The target was a YCII-related domain-containing protein from Gammaproteobacteria.

Target sequence: MLHAVTLTYLRHEEDIARHLDAHKQWLIRGFKEERIIFAGPLSNGSGGYILFHSDNSDSVHHFLKDDPFVEHNVVSVSLVSIEPALCSKDFPEKWSGESKAI

Starting antibody Fv, with heavy (HC) and light (LC) chains each numbered sequentially: VH: EVQLQESGTELVKPGASVKISCKASGYTLTDGYAHWVKQRPEQGLEWIGYILLFLNFPKYNEKFKVKATLTADQSSSTAYMQLNSLTSEDSAVYFCKRIAGNPDGKTYWGQGTTLTVSS VL: DIELTQSPSSLSASLGGKVTITCKASQDLKNWLGWYQHKPGKGPRLLIHYATESLPGIPSRFRGSGSGRDYSFSISNLEGGDIATYYCLQFKKTKTFGGGTKLEIK

This is the structural model for those sequences.
Amino acid sequence: MLHAVTLTYLRHEEDIARHLDAHKQWLIRGFKEERIIFAGPLSNGSGGYILFHSDNSDSVHHFLKDDPFVEHNVVSVSLVSIEPALCSKDFPEKWSGESKAI
Amino acid sequence: EVQLQESGTELVKPGASVKISCKASGYTLTDGYAHWVKQRPEQGLEWIGYILLFLNFPKYNEKFKVKATLTADQSSSTAYMQLNSLTSEDSAVYFCKRIAGNPDGKTYWGQGTTLTVSS
Amino acid sequence: DIELTQSPSSLSASLGGKVTITCKASQDLKNWLGWYQHKPGKGPRLLIHYATESLPGIPSRFRGSGSGRDYSFSISNLEGGDIATYYCLQFKKTKTFGGGTKLEIK
């Protein structure tokens, strides 16, 4: 199961900056633990996007609580869980679930 | 103690490009923000944009989207702004503001870069 | 784009006095407005953000107020070091400075 997480900034960059180093370390841990598939800023600059792989959304919510941006209320969180049905042929099998490669 | 050193005075011809720098000493600012502000005496201050150094992600004021390109070199703790297709309207003082990405959240300002575009 | 109308463009006041500067936005800023102090030869300094909140180390004689589209900034007990140009800045959508207010102290 994949989980699409959108983080939306609630504060301006002077406040966000105080937690950037810690947020970076949280992201690195998420990648090292193979929880996060990818992450990046929203193109309009209003926040960030994180794609998770997990068997359930409770695991994702628990991991998100440790994000310094979430802990210090500098972002709001939106989570949408997705059952993968179709994927490109180059999408890694460990994240594709039972999806059909096209 | 952190000090920001911008490029010095720049004299350039119309139509050229210039790349001005903002180097931090005494602290590595690779995970913070670099903002750029334009000052003209009778026009006041204009925000150009910022770059989030950790993600190498710039955000621009729409007015400057074509005029300016923001980049960073994390190994040298230097933020850059390139200004393209220079005209007399680009003659100004350009300030760099750096915001540290640590809990102190300290803000640092460069001394300003004076750009003169003349034919 | 969000426009800011800052008034007045210049002020002259006495040491120990009080001044008030206003900033009107073209749309509701939801308090996403700050006040900068800019002295010649130095970078601008943020004094107040979120309309009313002072940054660390800013004296209480610098005060911000207002909401919606109408914001004010005051300096009481004026000192010679307060000679500067003051700007409002909105940061709800990108960033836009007001036209500035030049303060002189007699």
């Amino acid at each position: 199961m994949l989980h699409a997480v959108t983080l939306t900034y609630l504060r301006h960059e002077e406040d966000i900056a105080r937690h950037l180093d810690a947020h970076k370390q949280w992201l690195i841990r998420g990648f090292k633990e193979e929880r996060i598939i990818f992450a990046g800023p929203l193109s309009n600059g209003s926040g960030g996007y994180i794609l998770f792989h997990s068997d359930n959304s409770d695991s994702v919510h628990h991991f998100l609580k440790d994000d310094p941006f979430v802990e210090h209320n500098v972002v709001s969180v939106s989570l949408v869980s997705i059952e993968p049905a179709l994927c490109s042929k180059d999408f890694p099998e460990k994240w594709s679930g039972e999806s059909k490669a096209i | 103690e952190v000090q920001l050193q911008e490029s010095g005075t720049e004299l350039v011809k119309p139509g050229a490009s210039v790349k001005i720098s903002c180097k931090a000493s005494g602290y590595t600012l690779t995970d913070g923000y670099a903002h750029w502000v334009k000052q003209r005496p009778e026009q006041g201050l204009e925000w150009i944009g910022y770059i989030l150094l950790f993600l190498n992600f710039p955000k621009y004021n729409e007015k400057f989207k074509v005029k300016a390109t923001l980049t960073a070199d994390q190994s040298s703790s230097t933020a850059y702004m390139q200004l393209n297709s220079l005209t007399s309207e680009d003659s100004a003082v350009y300030f760099c503001k750096r915001i540290a990405g640590n809990p102190d959240g300290k803000t640092y300002w460069g001394q300003g870069t004076t750009l003169t575009v003349s034919s | 784009d969000i426009e800011l109308t800052q008034s007045p463009s210049s002020l002259s006041a006495s040491l120990g006095g009080k001044v008030t500067i206003t900033c009107k936005a073209s749309q509701d800023l939801k308090n996403w407005l700050g006040w900068y102090q800019h002295k010649p030869g130095k970078g601008p300094r943020l004094l107040i953000h979120y309309a009313t909140e002072s940054l660390p180390g800013i004296p209480s004689r610098f005060r911000g107020s207002g909401s919606g589209r109408d914001y004010s900034f005051s300096i009481s007990n004026l000192e010679g070091g307060d000679i500067a140009t003051y700007y409002c800045l909105q940061f709800k959508k990108t960033k836009t400075f007001g036209g500035g207010t030049k303060l002189e102290i007699k």

All structures and effects described here were computed, and none came from a binding measurement.

## Variant 1: HC 54, 104 and 107

Glutamine in place of HC Phe54, asparagine in place of HC Asp104 and histidine in place of HC Thr107 came out far behind the baseline, initially the starting design, in the prediction. Phe54 had rested against target Lys24, Asp104 had made a backbone hydrogen bond with target Arg18, and Thr107 had grazed target Glu14. The variant could not be placed reliably, leaving the cause unresolved.

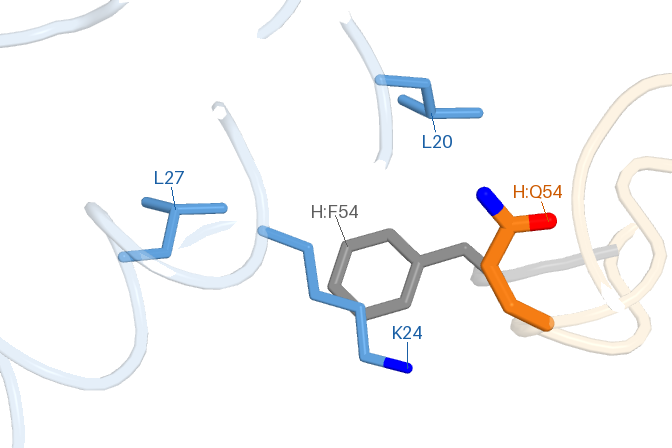
Glutamine in place of HC Phe54 near target Leu20, Lys24 and Leu27, with the old side chain gray, the new one orange and the target blue. The close-ups each come from a single predicted structure, whose polar contacts are dashed; the text follows the consensus of the predictions, so the two can differ.

## Variant 2: HC 33 and 104

With serine in place of HC Tyr33 and tyrosine in place of HC Asp104, the modelled interface deteriorated sharply. No dependable binding geometry emerged. Serine was probably too small to cover target Glu13 and Ala17 as Tyr33 had, although the new ring at 104 may also have interfered.

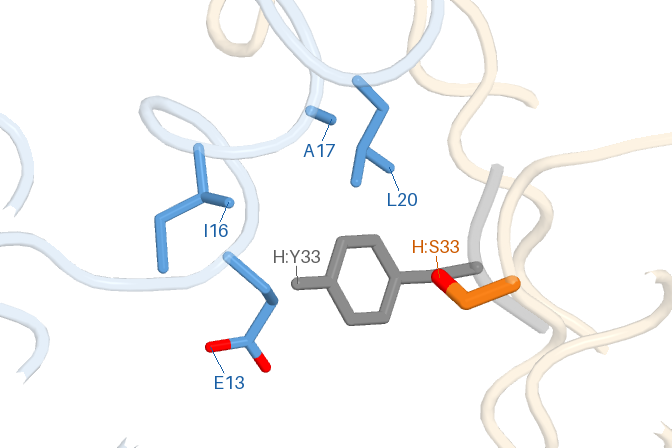
Serine in place of HC Tyr33, overlaid on the baseline pose near target Glu13 and Ala17.

## Variant 3: HC 55 and 99, LC 50

The calculation strongly disfavored tyrosine in place of HC Leu55, phenylalanine in place of HC Ile99 and valine in place of LC Tyr50. The new arrangement was uncertain. Leu55 had touched target Pro41, and Ile99 target Glu14 and Ala17. Tyr50 had lain against target Arg11 and His12 while hydrogen-bonding to Asp15 and the His12 backbone, bonds unavailable to a valine side chain.

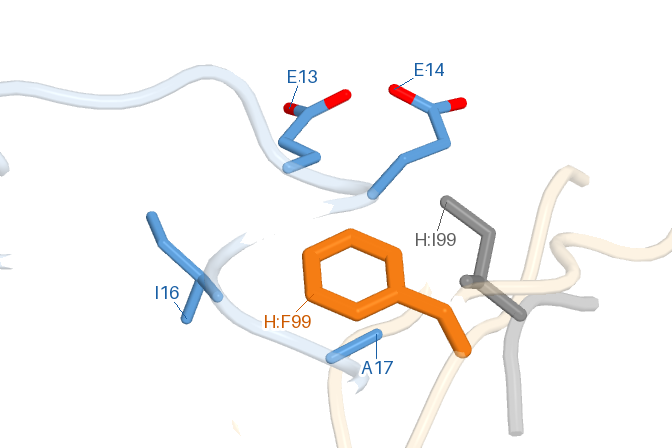
Phenylalanine in place of HC Ile99 near target Glu14 and Ala17.

## Variant 4: HC 32, 57 and 103

Alanine in place of HC Gly32, tyrosine in place of HC Phe57 and glycine in place of HC Pro103 made the modelled interaction much weaker. Gly32 had skimmed target Leu20, Phe57 had covered target Pro41, Ser43 and Gly45, and the Pro103 backbone had bonded to target Arg18. Exchanging glycines and prolines alters backbone freedom, but without a trustworthy pose that explanation remained conjecture.

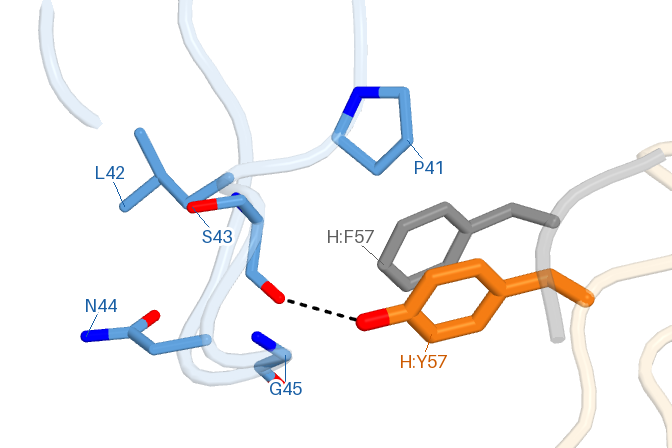
Tyrosine in place of HC Phe57 beside target Pro41 to Gly45.

## Variant 5: HC 54 and LC 50

Leucine in place of both HC Phe54 and LC Tyr50 fell far behind in the prediction. The model found no convincing orientation. Both sites stayed hydrophobic, but the flat rings that had met target Lys24, Arg11 and His12 were gone, along with the tyrosine hydroxyl.

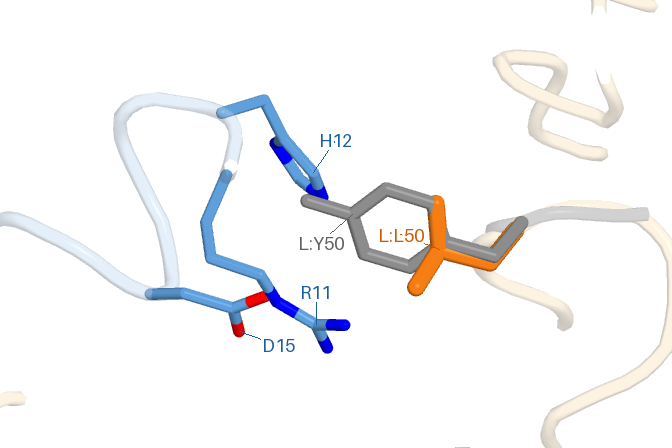
Leucine in place of LC Tyr50, overlaid on the baseline pose near target Arg11, His12 and Asp15.

## Variant 6: HC 101 and LC 50

The modelled interaction grew weaker with aspartate in place of HC Gly101 and leucine in place of LC Tyr50. Asp101 reached target Leu20, but lost glycine's backbone hydrogen bond with target Asp21 and brought a like charge close to it. Leu50 kept none of tyrosine's contacts. Both repulsion and lost bonding plausibly contributed.

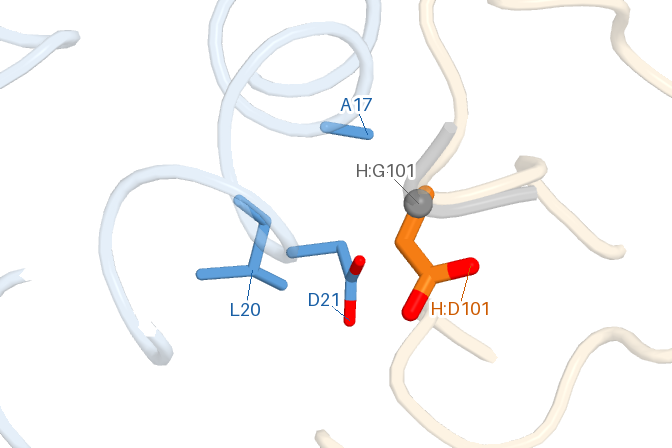
Aspartate in place of HC Gly101 near target Leu20 and Asp21.

## Variant 7: HC 57 and 103

Tryptophan in place of HC Phe57 and glutamine in place of HC Pro103 came out about level in the prediction, and were not retained. The larger ring kept target Pro41 and Ser43 but lost Gly45, while Gln103 only brushed target Arg18. HC Ile99 gained contact with target Glu13, and HC Asp31 stopped packing against target Lys24. Both mutated sites appeared to tolerate some change.

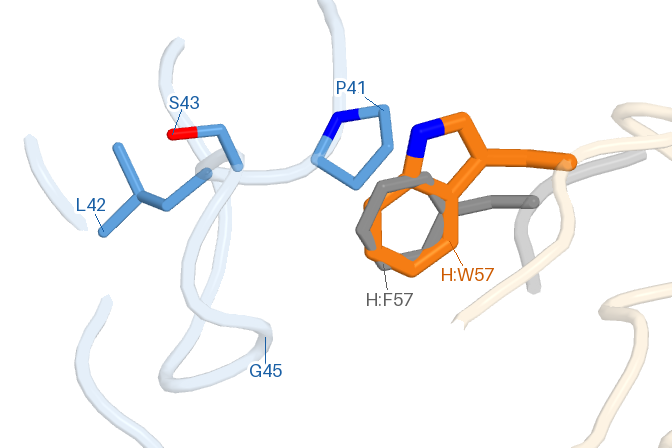
Tryptophan in place of HC Phe57 near target Pro41, Ser43 and Gly45.

## Variant 8: HC 33 and LC 95

Leucine in place of HC Tyr33, with asparagine in place of LC Lys95, was heavily disfavored by the calculation. Its placement was unreliable. Both original residues had engaged target Glu13, one by packing and the other through a salt bridge, so the pair may have removed too much support from that glutamate.

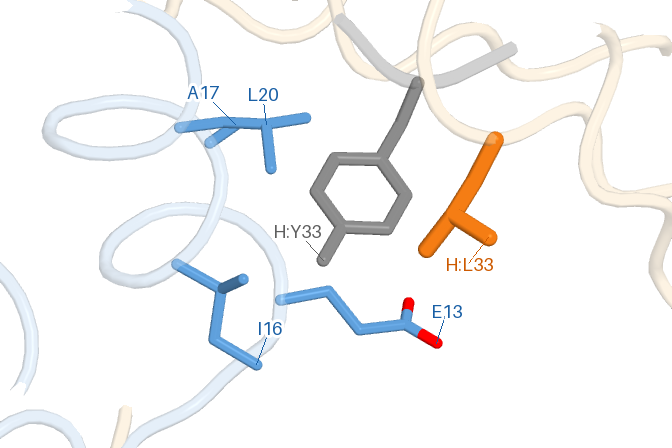
Leucine in place of HC Tyr33 near target Glu13 and Ala17.

## Variant 9: HC 57 and LC 50

Valine in place of HC Phe57 and asparagine in place of LC Tyr50 caused the modelled interface to deteriorate greatly. No pose was well supported. Valine offered less surface to the target's Pro41 to Gly45 segment, and asparagine, although able to hydrogen-bond, probably lacked tyrosine's reach toward target His12 and Asp15.

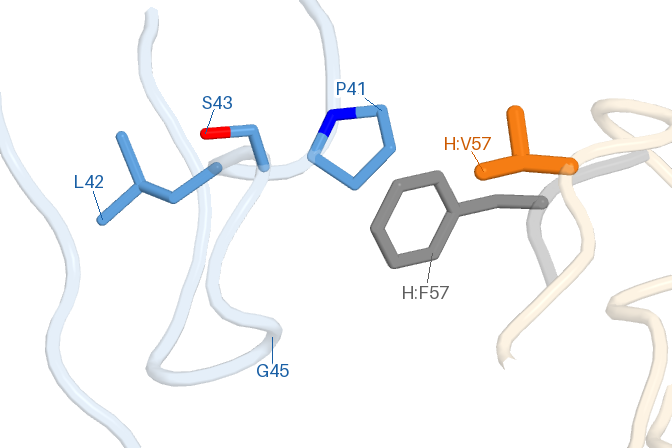
Valine in place of HC Phe57 near target Pro41, Ser43 and Gly45.

## Variant 10: HC 54, LC 55 and 91

Leucine in place of HC Phe54, proline in place of LC Leu55 and tyrosine in place of LC Phe91 left the modelled interaction far weaker. The ring against target Lys24 was again removed, and the ring against target His12 acquired a hydroxyl. Leu55 had made no lasting contact, though proline could have distorted its loop. An uncertain pose left these possibilities open.

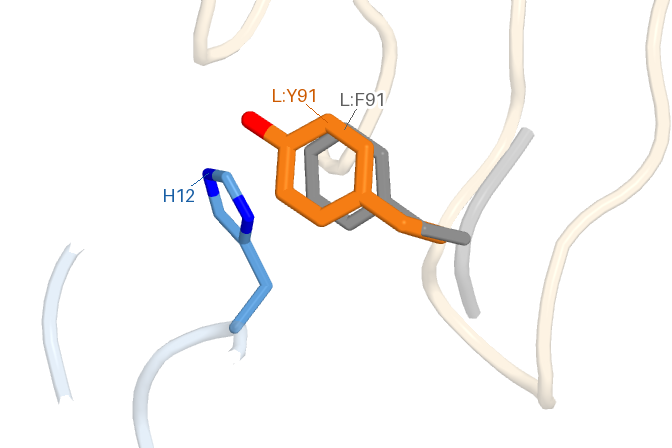
Tyrosine in place of LC Phe91, overlaid on the baseline pose beside target His12.

## Variant 11: HC 100 and 105, LC 55

Glutamate in place of HC Ala100, alanine in place of HC Gly105 and phenylalanine in place of LC Leu55 came out ahead in the prediction. Ala105 turned a glancing contact with target Arg18 into packing, and Phe55 reached target Glu14. Glu100, like alanine, scarcely met target Ala17. HC Asn102 gained a backbone hydrogen bond with Ala17, while HC Asp31 lost its packing against target Lys24.

Nonpolar groups can nestle against the hydrocarbon stems of charged residues, which may explain the gain. All three mutations entered the baseline.

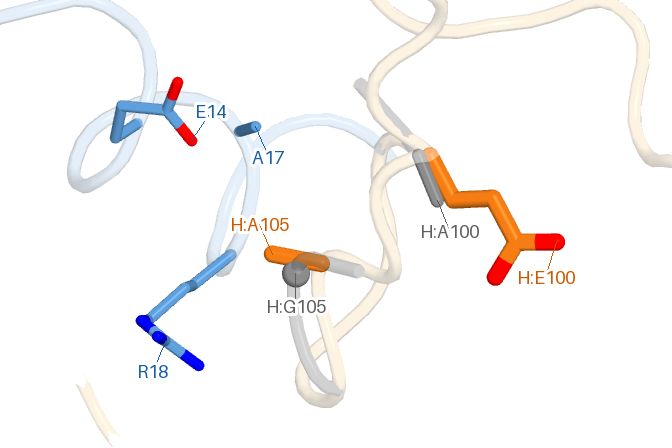
Alanine in place of HC Gly105 and glutamate in place of HC Ala100 near target Glu14, Ala17 and Arg18.

## Variant 12: HC 54 and 101

With tryptophan in place of HC Phe54 and alanine in place of HC Gly101, the modelled interface improved. Trp54 kept target Lys24 and extended to Leu27. Ala101 traded the backbone bond with target Asp21 for contact with Leu20, as aspartate had, but without the charge. HC Ala105 gained target Ala17, while HC Ile99 lost it and HC Leu52 lost Leu20. Broader hydrophobic coverage of the helix may have outweighed these losses, and the pair was carried forward.

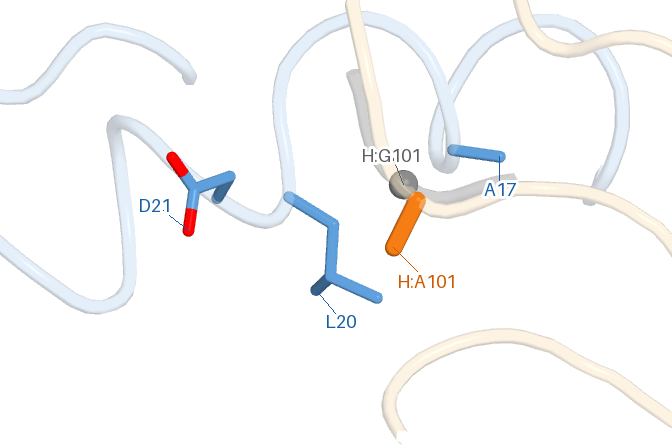
Alanine in place of HC Gly101 near target Leu20 and Asp21.

## Variant 13: HC 54 and LC 95

Phenylalanine in place of HC Trp54 and proline in place of LC Lys95 were disfavored by the calculation. The smaller ring lost target Leu27, and proline abolished the salt bridge with target Glu13. Target His12 also lost its hydrogen bond with LC His49 and its packing with LC Tyr50, while HC Ala105 left target Ala17, suggesting a wider loosening.

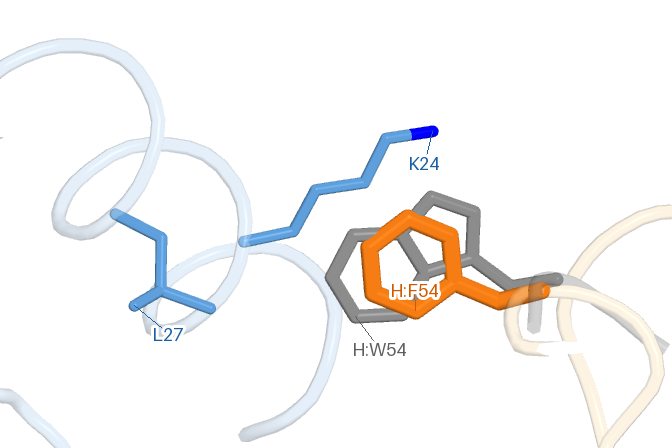
Phenylalanine in place of HC Trp54 near target Lys24 and Leu27.

## Variant 14: HC 50 and 102

Proline in place of HC Tyr50 and serine in place of HC Asn102 came out behind in the prediction. Ser102 preserved the backbone bond with target Ala17, but Pro50 retained little of tyrosine's contact with target Glu13, making it the likelier cause. HC Tyr33 gained target Ile16, and HC Phe57 lost target Gly45.

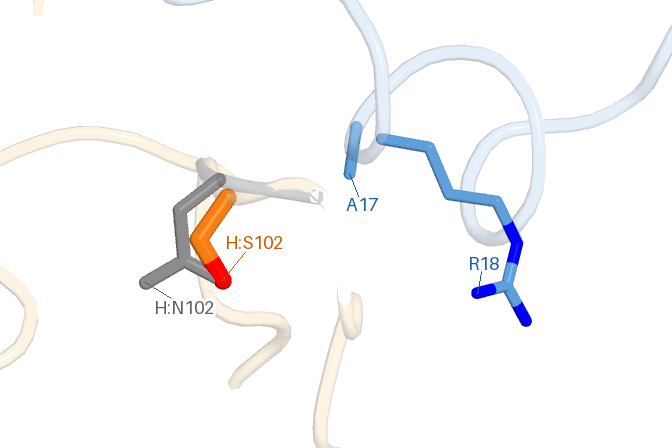
Serine in place of HC Asn102 near target Ala17 and Arg18.

## Variant 15: HC 58 and 104

The modelled interaction became stronger with lysine in place of HC Pro58 and serine in place of HC Asp104. Position 58 made no lasting contact either way, and Ser104 kept the backbone bond with target Arg18, so direct contacts did not explain the gain. Elsewhere, HC Trp54 reached target Leu20, and HC Asp31 lost both its salt bridge with target Lys24 and its unfavorable proximity to Asp21. Both mutations joined the baseline.

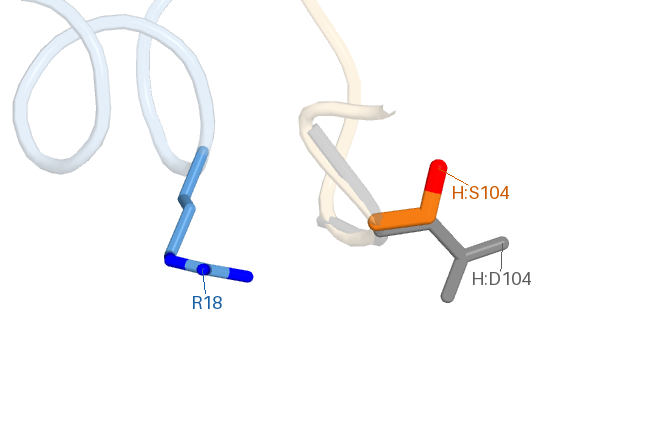
Serine in place of HC Asp104 beside target Arg18.

## Variant 16: HC 99 and LC 55

Threonine in place of HC Ile99 and tryptophan in place of LC Phe55 made the modelled interface deteriorate. Trp55 still met target Glu14, but the smaller, more polar Thr99 lost it and only grazed Ala17. HC Ser104 and LC His49 lost their hydrogen bonds, and HC Ala105 left target Ala17. HC His35 bonded to target Glu13, and HC Asp31 regained both charge interactions, apparently without compensating.

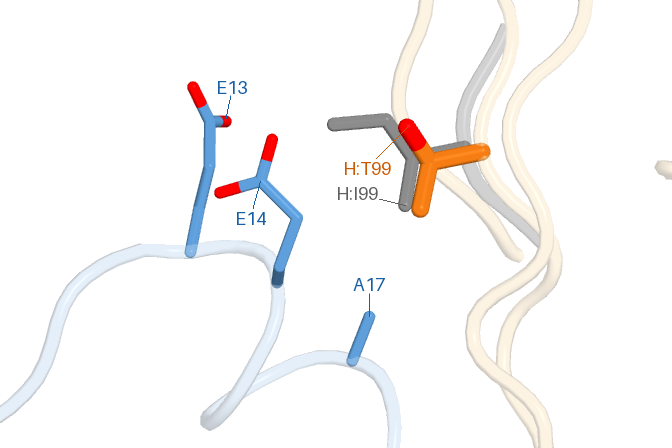
Threonine in place of HC Ile99 near target Glu13, Glu14 and Ala17.

## What the predictions favored

Variant 15 was the best design overall, far ahead of the start in the prediction and with a confidently modelled interface.

Final sequence: VH: EVQLQESGTELVKPGASVKISCKASGYTLTDGYAHWVKQRPEQGLEWIGYILLWLNFKKYNEKFKVKATLTADQSSSTAYMQLNSLTSEDSAVYFCKRIEANPSAKTYWGQGTTLTVSS VL: DIELTQSPSSLSASLGGKVTITCKASQDLKNWLGWYQHKPGKGPRLLIHYATESFPGIPSRFRGSGSGRDYSFSISNLEGGDIATYYCLQFKKTKTFGGGTKLEIK

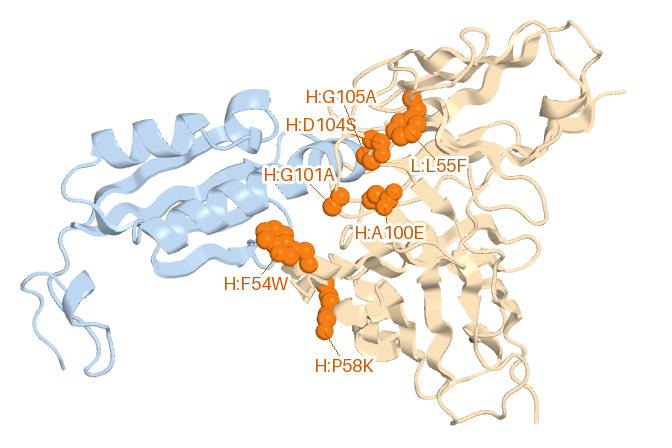
The final complex, with the target pale blue, the binder pale orange and side chains that differ from the start as orange spheres.

The predictions favored surrounding the target's glutamates with both complementary charge and packing. Glu13 paired with LC Lys95 amid HC Tyr33, His35 and Tyr50, while Glu14 paired with HC Lys97 beside HC Ile99, LC Leu46 and LC Phe55. The target loop at Leu10 to His12 was met by the rings of LC Trp32, His49, Tyr50 and Phe91, with LC Glu53 bridging to Arg11.

Along the target helix, the favored design had tryptophan at HC 54 for Leu20 and Lys24, alanines at HC 101 and 105, and backbone bonds from HC 102 to 104 to Ala17 and Arg18. A large ring at HC 57 suited target Pro41 and Ser43.

Most mutations were tested only in combination, so individual effects remained inferences. The predictions nevertheless argued against replacing HC Tyr33, HC Tyr50, HC Ile99, LC Tyr50 or LC Lys95, against losing the ring at HC 54, and against adding negative charge beside target Asp21.